# Nanobody replacements against a bacterial DUF4258 domain-containing protein

Target, the DUF4258 domain-containing protein: MPEVREKIVWSLHAIKKLRIEGLRKKEVETSLKECIIIEDYSMEGRPFPGCLVLGFINSTPVHSVIAIDKDFDRIFVITVYKPSLERWEYDWKTRKKQN

Starting nanobody, numbered sequentially along the chain: DVQLQESGGGLVQAGGSLRLSCAASGSVFSGLISGWWRQAPGKEREFVARIINGESTELADSVKGRFTISIDSAENTLALQMNRLKPEDTAVYYCFAFDYGAYWGQGTQVTVSS

Co-folded model of the target and the binder:
Amino acid sequence: MPEVREKIVWSLHAIKKLRIEGLRKKEVETSLKECIIIEDYSMEGRPFPGCLVLGFINSTPVHSVIAIDKDFDRIFVITVYKPSLERWEYDWKTRKKQN
Amino acid sequence: DVQLQESGGGLVQAGGSLRLSCAASGSVFSGLISGWWRQAPGKEREFVARIINGESTELADSVKGRFTISIDSAENTLALQMNRLKPEDTAVYYCFAFDYGAYWGQGTQVTVSS
Repeated sequence: MPEVREKIVWSLHAIKKLRIEGLRKKEVETSLKECIIIEDYSMEGRPFPGCLVLGFINSTPVHSVIAIDKDFDRIFVITVYKPSLERWEYDWKTRKKQN
Repeated sequence: DVQLQESGGGLVQAGGSLRLSCAASGSVFSGLISGWWRQAPGKEREFVARIINGESTELADSVKGRFTISIDSAENTLALQMNRLKPEDTAVYYCFAFDYGAYWGQGTQVTVSS
């Protein structure tokens, strides 16, 4: 029988963020299948390349910070949130300038 | 800011044992990843053992059955018990914790003589 590995592992912080943001774990996971990378956090000193991605649950934008676990071919979900127009332009991909 | 400090490295004969310890200045070992990586001269740093969310343990294939990883929450330490050591286990061993930030120790040398 082929070994089945969990493809998505959630940090405890990200699980807490699901409740705070009123998001469902399965819906966020589905939104990751067709998400787009909007910021790349692959920096020196990290064994897990990371990024901020934009996905949608129906018409609601959702941002997820994820990291790649190359050792086990899976991803980690570090945090999730609904972006606000206070910090993001209407495209949900462009940060507003700080004054 | 969390600081990690390894101890317990040294020179040991093949077949021997060592226990590495990593002390943290803050509470980080209940985060997403707590673990050990190692780097031999001229090679890339490689995964050895880790604990996910303070619960699930994972070991590299090359060390399964020989190494054991554990957290002592009361002492705020991460340990790696290394048994049946082989010369290919020779490396600098690094403690690592990943939650919001990524924190590495400075490393401790393990040398296994044949």

All structures and outcomes here are computed predictions that have not been verified by experiment.

## Step 1: E58P+F96L

Problem: E58P+F96L is predicted to impair recognition of the target. True?

Solution: Not true; predicted recognition stays steady. Binder E58 in CDR2 forms a salt bridge with target R74 and rests on target F72, while proline makes no lasting contact. In CDR3, L96 keeps the phenylalanine's contact with target P47 but loses F48. New contacts from binder F98 to target P47 and binder D99 to target S11 and L12 may compensate. The starting design remains the current lead.

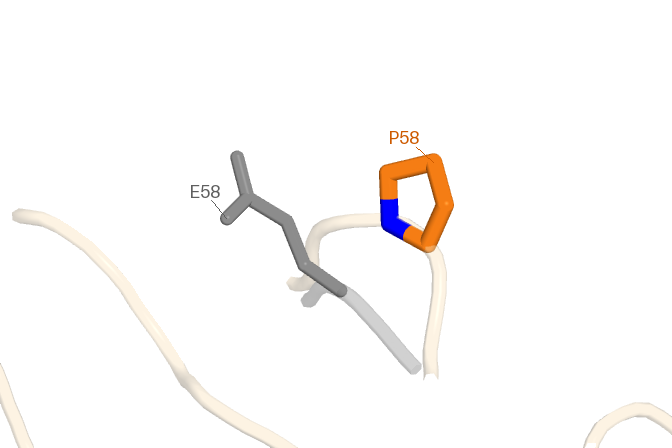
E58P, with the old binder laid onto the new pose, in gray for old side chains and orange for new; target residues, blue in close-ups, are too distant to appear. These views use one predicted model apiece and draw its polar contacts as dashes; the text counts only contacts that most of the models share.

## Step 2: I52N+E58S

Problem: What does I52N+E58S do to predicted binding?

Solution: It weakens it greatly, and no reliable pose emerges. In CDR2, binder I52 lies against target F76 and binder E58 pairs with target R74. The replacements remove both a hydrophobic side chain and a charge, so either could be responsible. Neither is kept.

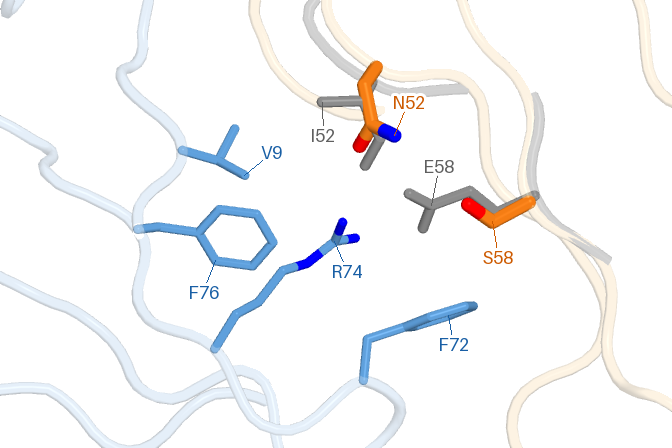
I52N+E58S laid onto the earlier design's pose, with target V9, F72, R74 and F76.

## Step 3: E58Y

Problem: Is the E58Y variant expected to bind more tightly or more loosely than the current lead?

Solution: Much more loosely, with no convincing placement on the target. Tyrosine lacks the charge that pairs with target R74, and its ring may fit poorly beside target F72. The glutamate stays.

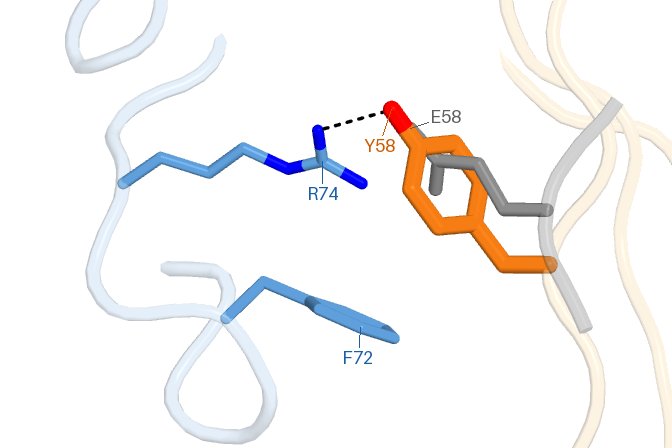
E58Y with target F72 and R74.

## Step 4: I52V

Problem: Does I52V improve predicted binding?

Solution: Yes, and the variant becomes the current lead. The isoleucine sits against target F76, whereas valine, one carbon smaller, only grazes target V9 and R74. The contacts do not explain the gain, though a smaller side chain may let CDR2 settle more easily against the target's strands.

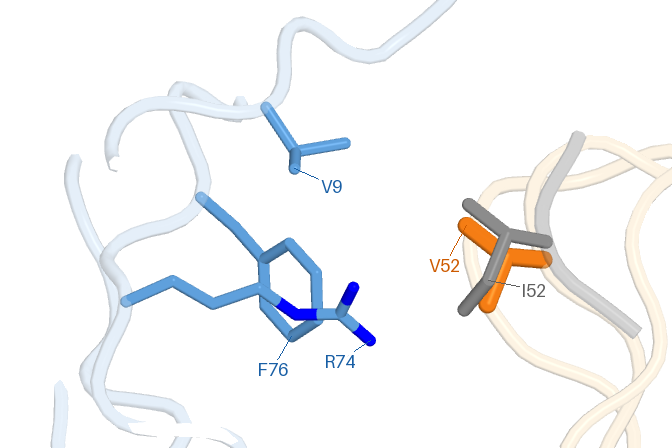
I52V with target V9, R74 and F76.

## Step 5: I33V

Problem: I33V would impair recognition in the model. True?

Solution: Not true; predicted recognition improves, and I33V joins I52V in the current lead. This CDR1 position touches target F48 and F76 both before and after. Valine preserves that hydrophobic contact with less bulk, which perhaps fits the rings better.

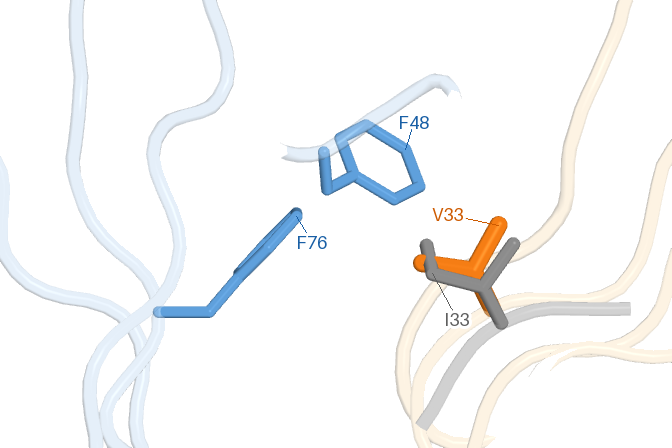
I33V with target F48 and F76.

## Step 6: V33I+E58W

Problem: What is V33I+E58W expected to do to binding?

Solution: It weakens it severely, leaving no trustworthy pose. V33I merely restores the step 4 design, which docks with that isoleucine against target F48 and F76. This points to the tryptophan, which is bulky and cannot form a salt bridge with target R74. The current lead is unchanged.

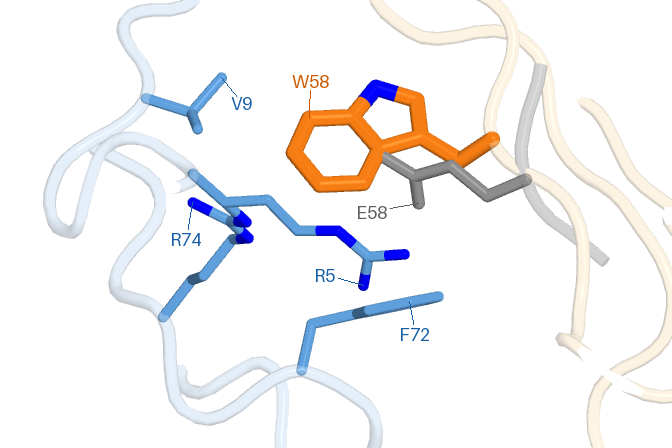
E58W with target R5, V9, F72 and R74.

## Step 7: S30G+S56K

Problem: Does the model have S30G+S56K binding more tightly or more loosely than the current lead?

Solution: More tightly, so both replacements are carried forward. In CDR1, binder S30 brushes target L12, and glycine gives up that touch. In CDR2, binder S56 has no stable partner, while lysine brings a positive charge near the equally positive target R74. These contacts do not account for the improvement, and neither replacement can be credited alone.

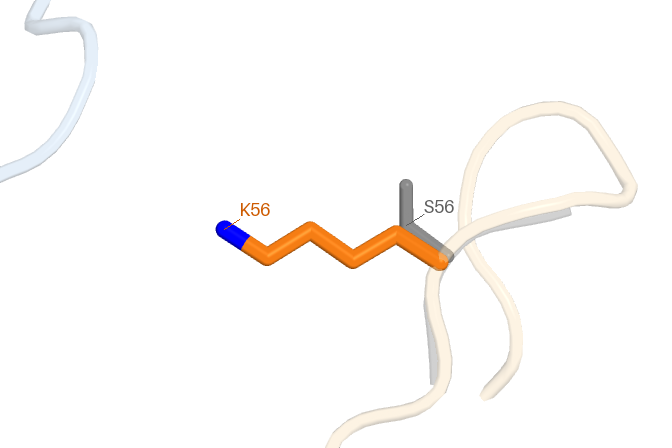
S56K, with no target residue near enough to draw.

## Step 8: E58N+D99E

Problem: Does E58N+D99E improve modelled binding?

Solution: No, it makes it worse, and the pair is dropped. Binder N58 still meets target F72 but has no salt bridge to R74. Binder R50 also loses its bridge to target D71 and its contact with F48. In CDR3, D99 skims target S11 and I78, and E99 only I78. The lost charge pairs look the likelier cause, although this step cannot separate the replacements.

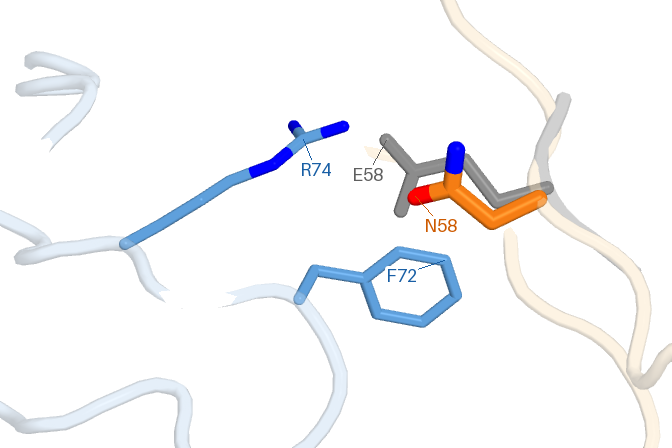
E58N with target F72 and R74.

## Step 9: E58D+F96W

Problem: E58D+F96W is expected to impair recognition. True?

Solution: True, predicted recognition is badly impaired, and the current lead stands. Binder D58 retains target F72 and the bridge to R74, and binder W96 still covers target P47 and F48. However, framework W37 loses target P47 and F48, and framework F47 loses target D71. The larger ring may displace its neighbours, or the shorter acid may shift the pose.

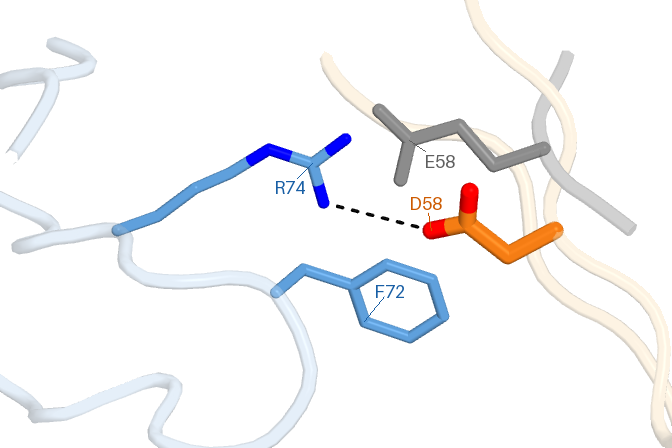
E58D with target F72 and R74.

## Step 10: N53D

Problem: What does N53D do to binding in the model?

Solution: It weakens it sharply and is not kept. Binder N53 in CDR2 hydrogen-bonds to the backbone of target W10, while aspartate lies against target V9 without that bond. Asparagine can donate a hydrogen bond and charged aspartate cannot, which plausibly explains the loss. Binder R50 also loses its salt bridge to target D71.

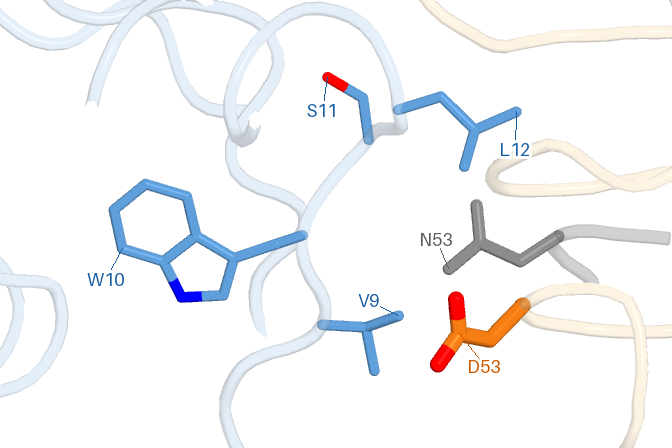
N53D with target V9, W10, S11 and L12.

## Step 11: E58A

Problem: Is the E58A variant predicted to hold the target more tightly or more loosely than the current lead?

Solution: Far more loosely, so E58 remains. Alanine still touches target F72 but cannot pair with R74, and no other contact changes notably. That suggests the salt bridge matters in this design, although the proline variant in step 1 manages without it.

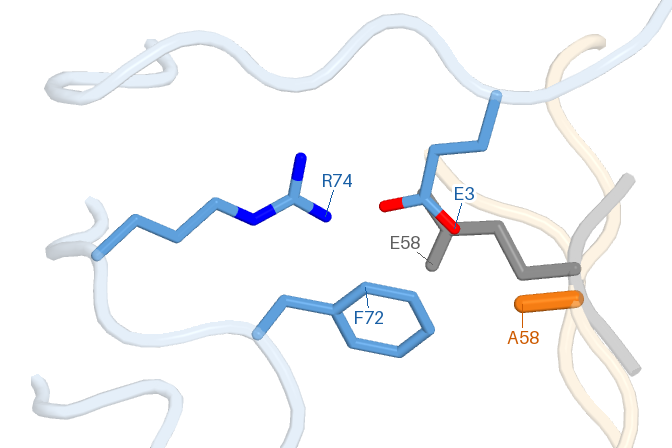
E58A with target E3, F72 and R74.

## Step 12: V52Y

Problem: Is V52Y expected to improve binding?

Solution: No, it makes predicted binding much worse. Where valine makes only glancing contact, tyrosine hydrogen-bonds to target R74 and leans on F76, while binder F47 loses target D71. Extra contacts need not mean a better fit. As in step 4, this position appears to prefer less bulk, and valine stays.

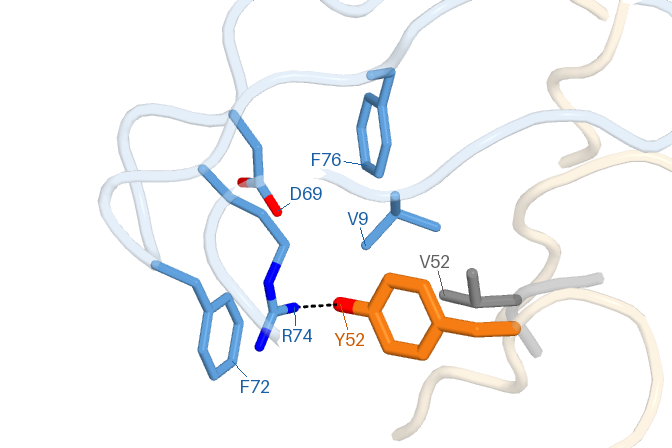
V52Y with target V9, D69, F72, R74 and F76.

## Step 13: F98I

Problem: F98I would impair predicted recognition. True?

Solution: True, and by a wide margin, so it is discarded. Binder F98 in CDR3 spans target F48, A67 and I78. Isoleucine keeps F48 and I78 but trades A67 for P47. Binder W37 also loses target F48, and binder N53 its bond to target W10, despite new framework contacts around target R46. The flat ring probably fills this hydrophobic patch in a way a branched chain cannot.

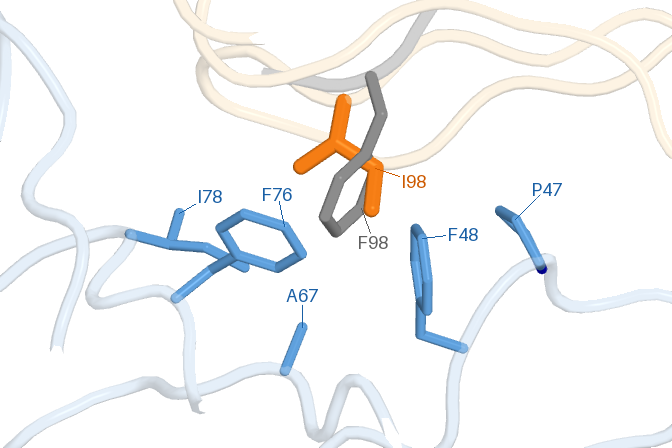
F98I with target P47, F48, A67, F76 and I78.

## Step 14: Y100T

Problem: What does Y100T do to computed binding?

Solution: Nothing notable; it holds steady, and the current lead is retained. Tyrosine and threonine at this CDR3 position both rest against H13 in a target helix, so an aromatic ring seems unnecessary for that contact.

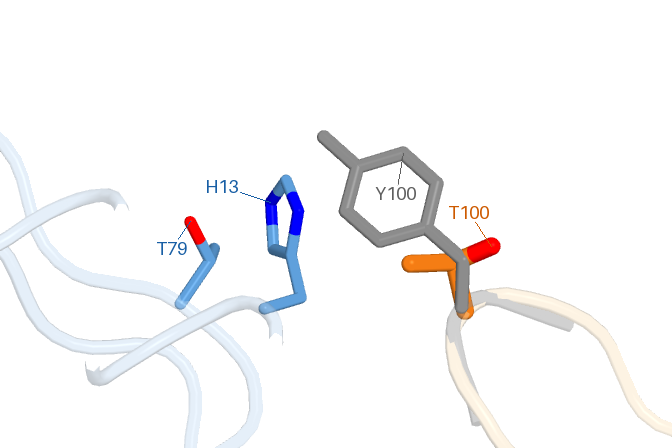
Y100T with target H13 and T79.

## Step 15: E58N

Problem: Is E58N alone expected to bind more tightly or more loosely than the current lead?

Solution: More loosely, so it is set aside. As in step 8, the bridge to target R74 disappears, binder R50 loses target F48 and its bridge to D71, and binder F47 loses target D71. E58N is therefore enough to produce that decline without D99E. The glutamate may help position its neighbours.

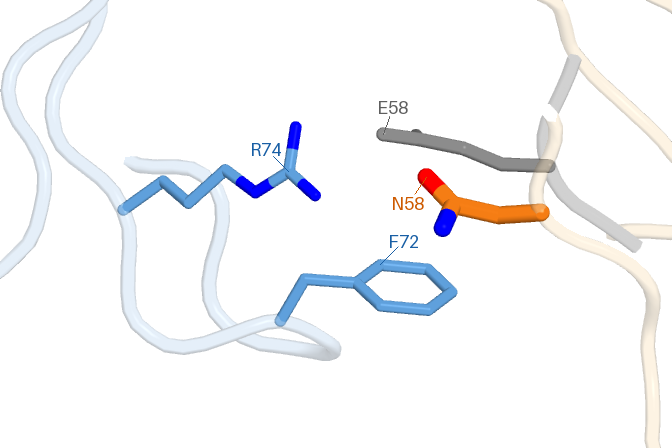
E58N alone, with target F72 and R74.

## Step 16: R50P

Problem: Does R50P improve binding in the model?

Solution: No, predicted binding is far worse, with no dependable pose. Binder R50 in CDR2 forms salt bridges with target D69 and D71 and lies along F48 and F72. Proline has neither the charge nor the reach, and it may also distort the binder's backbone. The arginine stays.

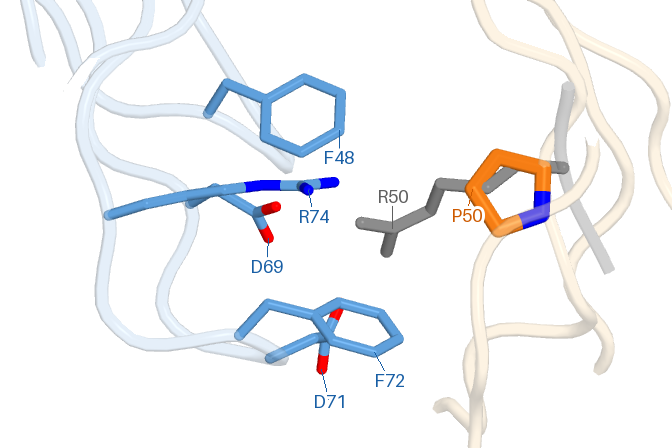
R50P laid onto the earlier design's pose, with target F48, D69, D71, F72 and R74.

## Step 17: E58Q

Problem: E58Q is predicted to impair recognition. True?

Solution: True, predicted recognition falls steeply, and the current lead stands. Glutamine is close to glutamate in shape and still touches target F72, but it is neutral. The bridge to target R74 goes, as does the one from binder R50 to target D71. Matching the shape appears insufficient here.

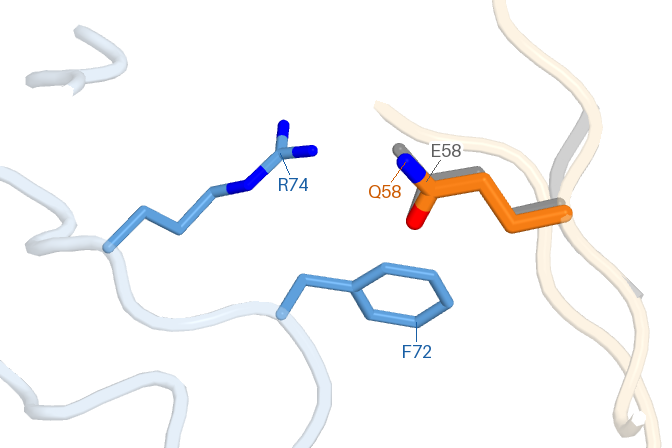
E58Q with target F72 and R74.

## Step 18: D99G+Y100F

Problem: What is D99G+Y100F predicted to do to binding?

Solution: Very little, and the pair is not adopted. Binder G99 keeps a faint touch on target I78 and loses the one on S11, while binder F100 meets target H13 as tyrosine does. Neither the acid nor the hydroxyl seems essential.

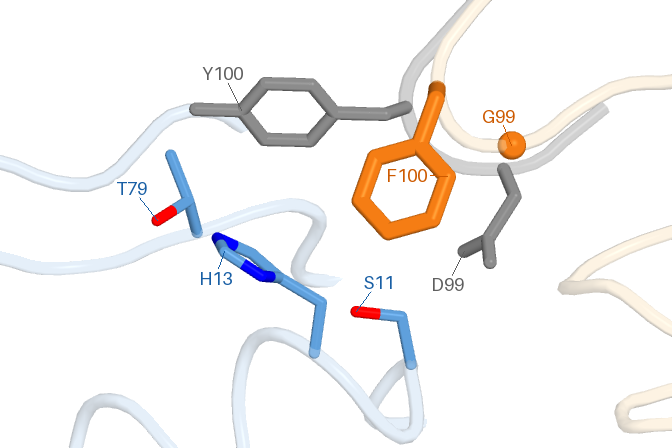
D99G+Y100F with target S11, H13 and T79.

## What this target wants from a binder

The best design overall carries S30G+I33V+I52V+S56K. It is predicted to bind far better than the starting nanobody, with moderate confidence in the modelled interface.

Final sequence: DVQLQESGGGLVQAGGSLRLSCAASGSVFGGLVSGWWRQAPGKEREFVARIVNGEKTELADSVKGRFTISIDSAENTLALQMNRLKPEDTAVYYCFAFDYGAYWGQGTQVTVSS

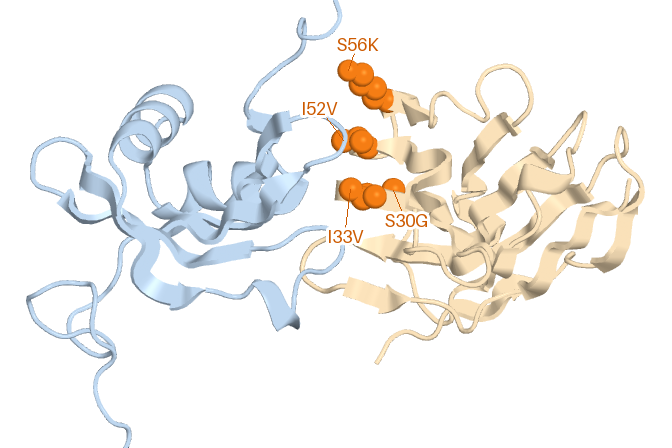
The final complex, with the target pale blue, the binder pale orange and the side chains that differ from the start as orange spheres.

The predictions favor a hydrophobic face over target P47, F48, A67, F76 and I78, supplied by binder L32, V33, W37, F96, F98 and W104. Position 98 does better with its aromatic ring, while positions 33 and 52 do better with compact valine than with isoleucine.

Beside that face, they favor binder R50 opposite target D69 and D71, binder E58 opposite target R74, and binder N53 bonding to the backbone of target W10, with binder F47 against target D71 and F72. Every variant at position 58 is predicted to bind worse except E58P+F96L, which only matches the starting design and may rely on compensating contacts. Binder positions 99 and 100 look tolerant, and G30 and K56 are supported only as a pair.

The predictions argue against a bulky ring at binder position 52 or 58, a neutral look-alike for E58, aspartate at 53, proline at 50 and isoleucine at 98.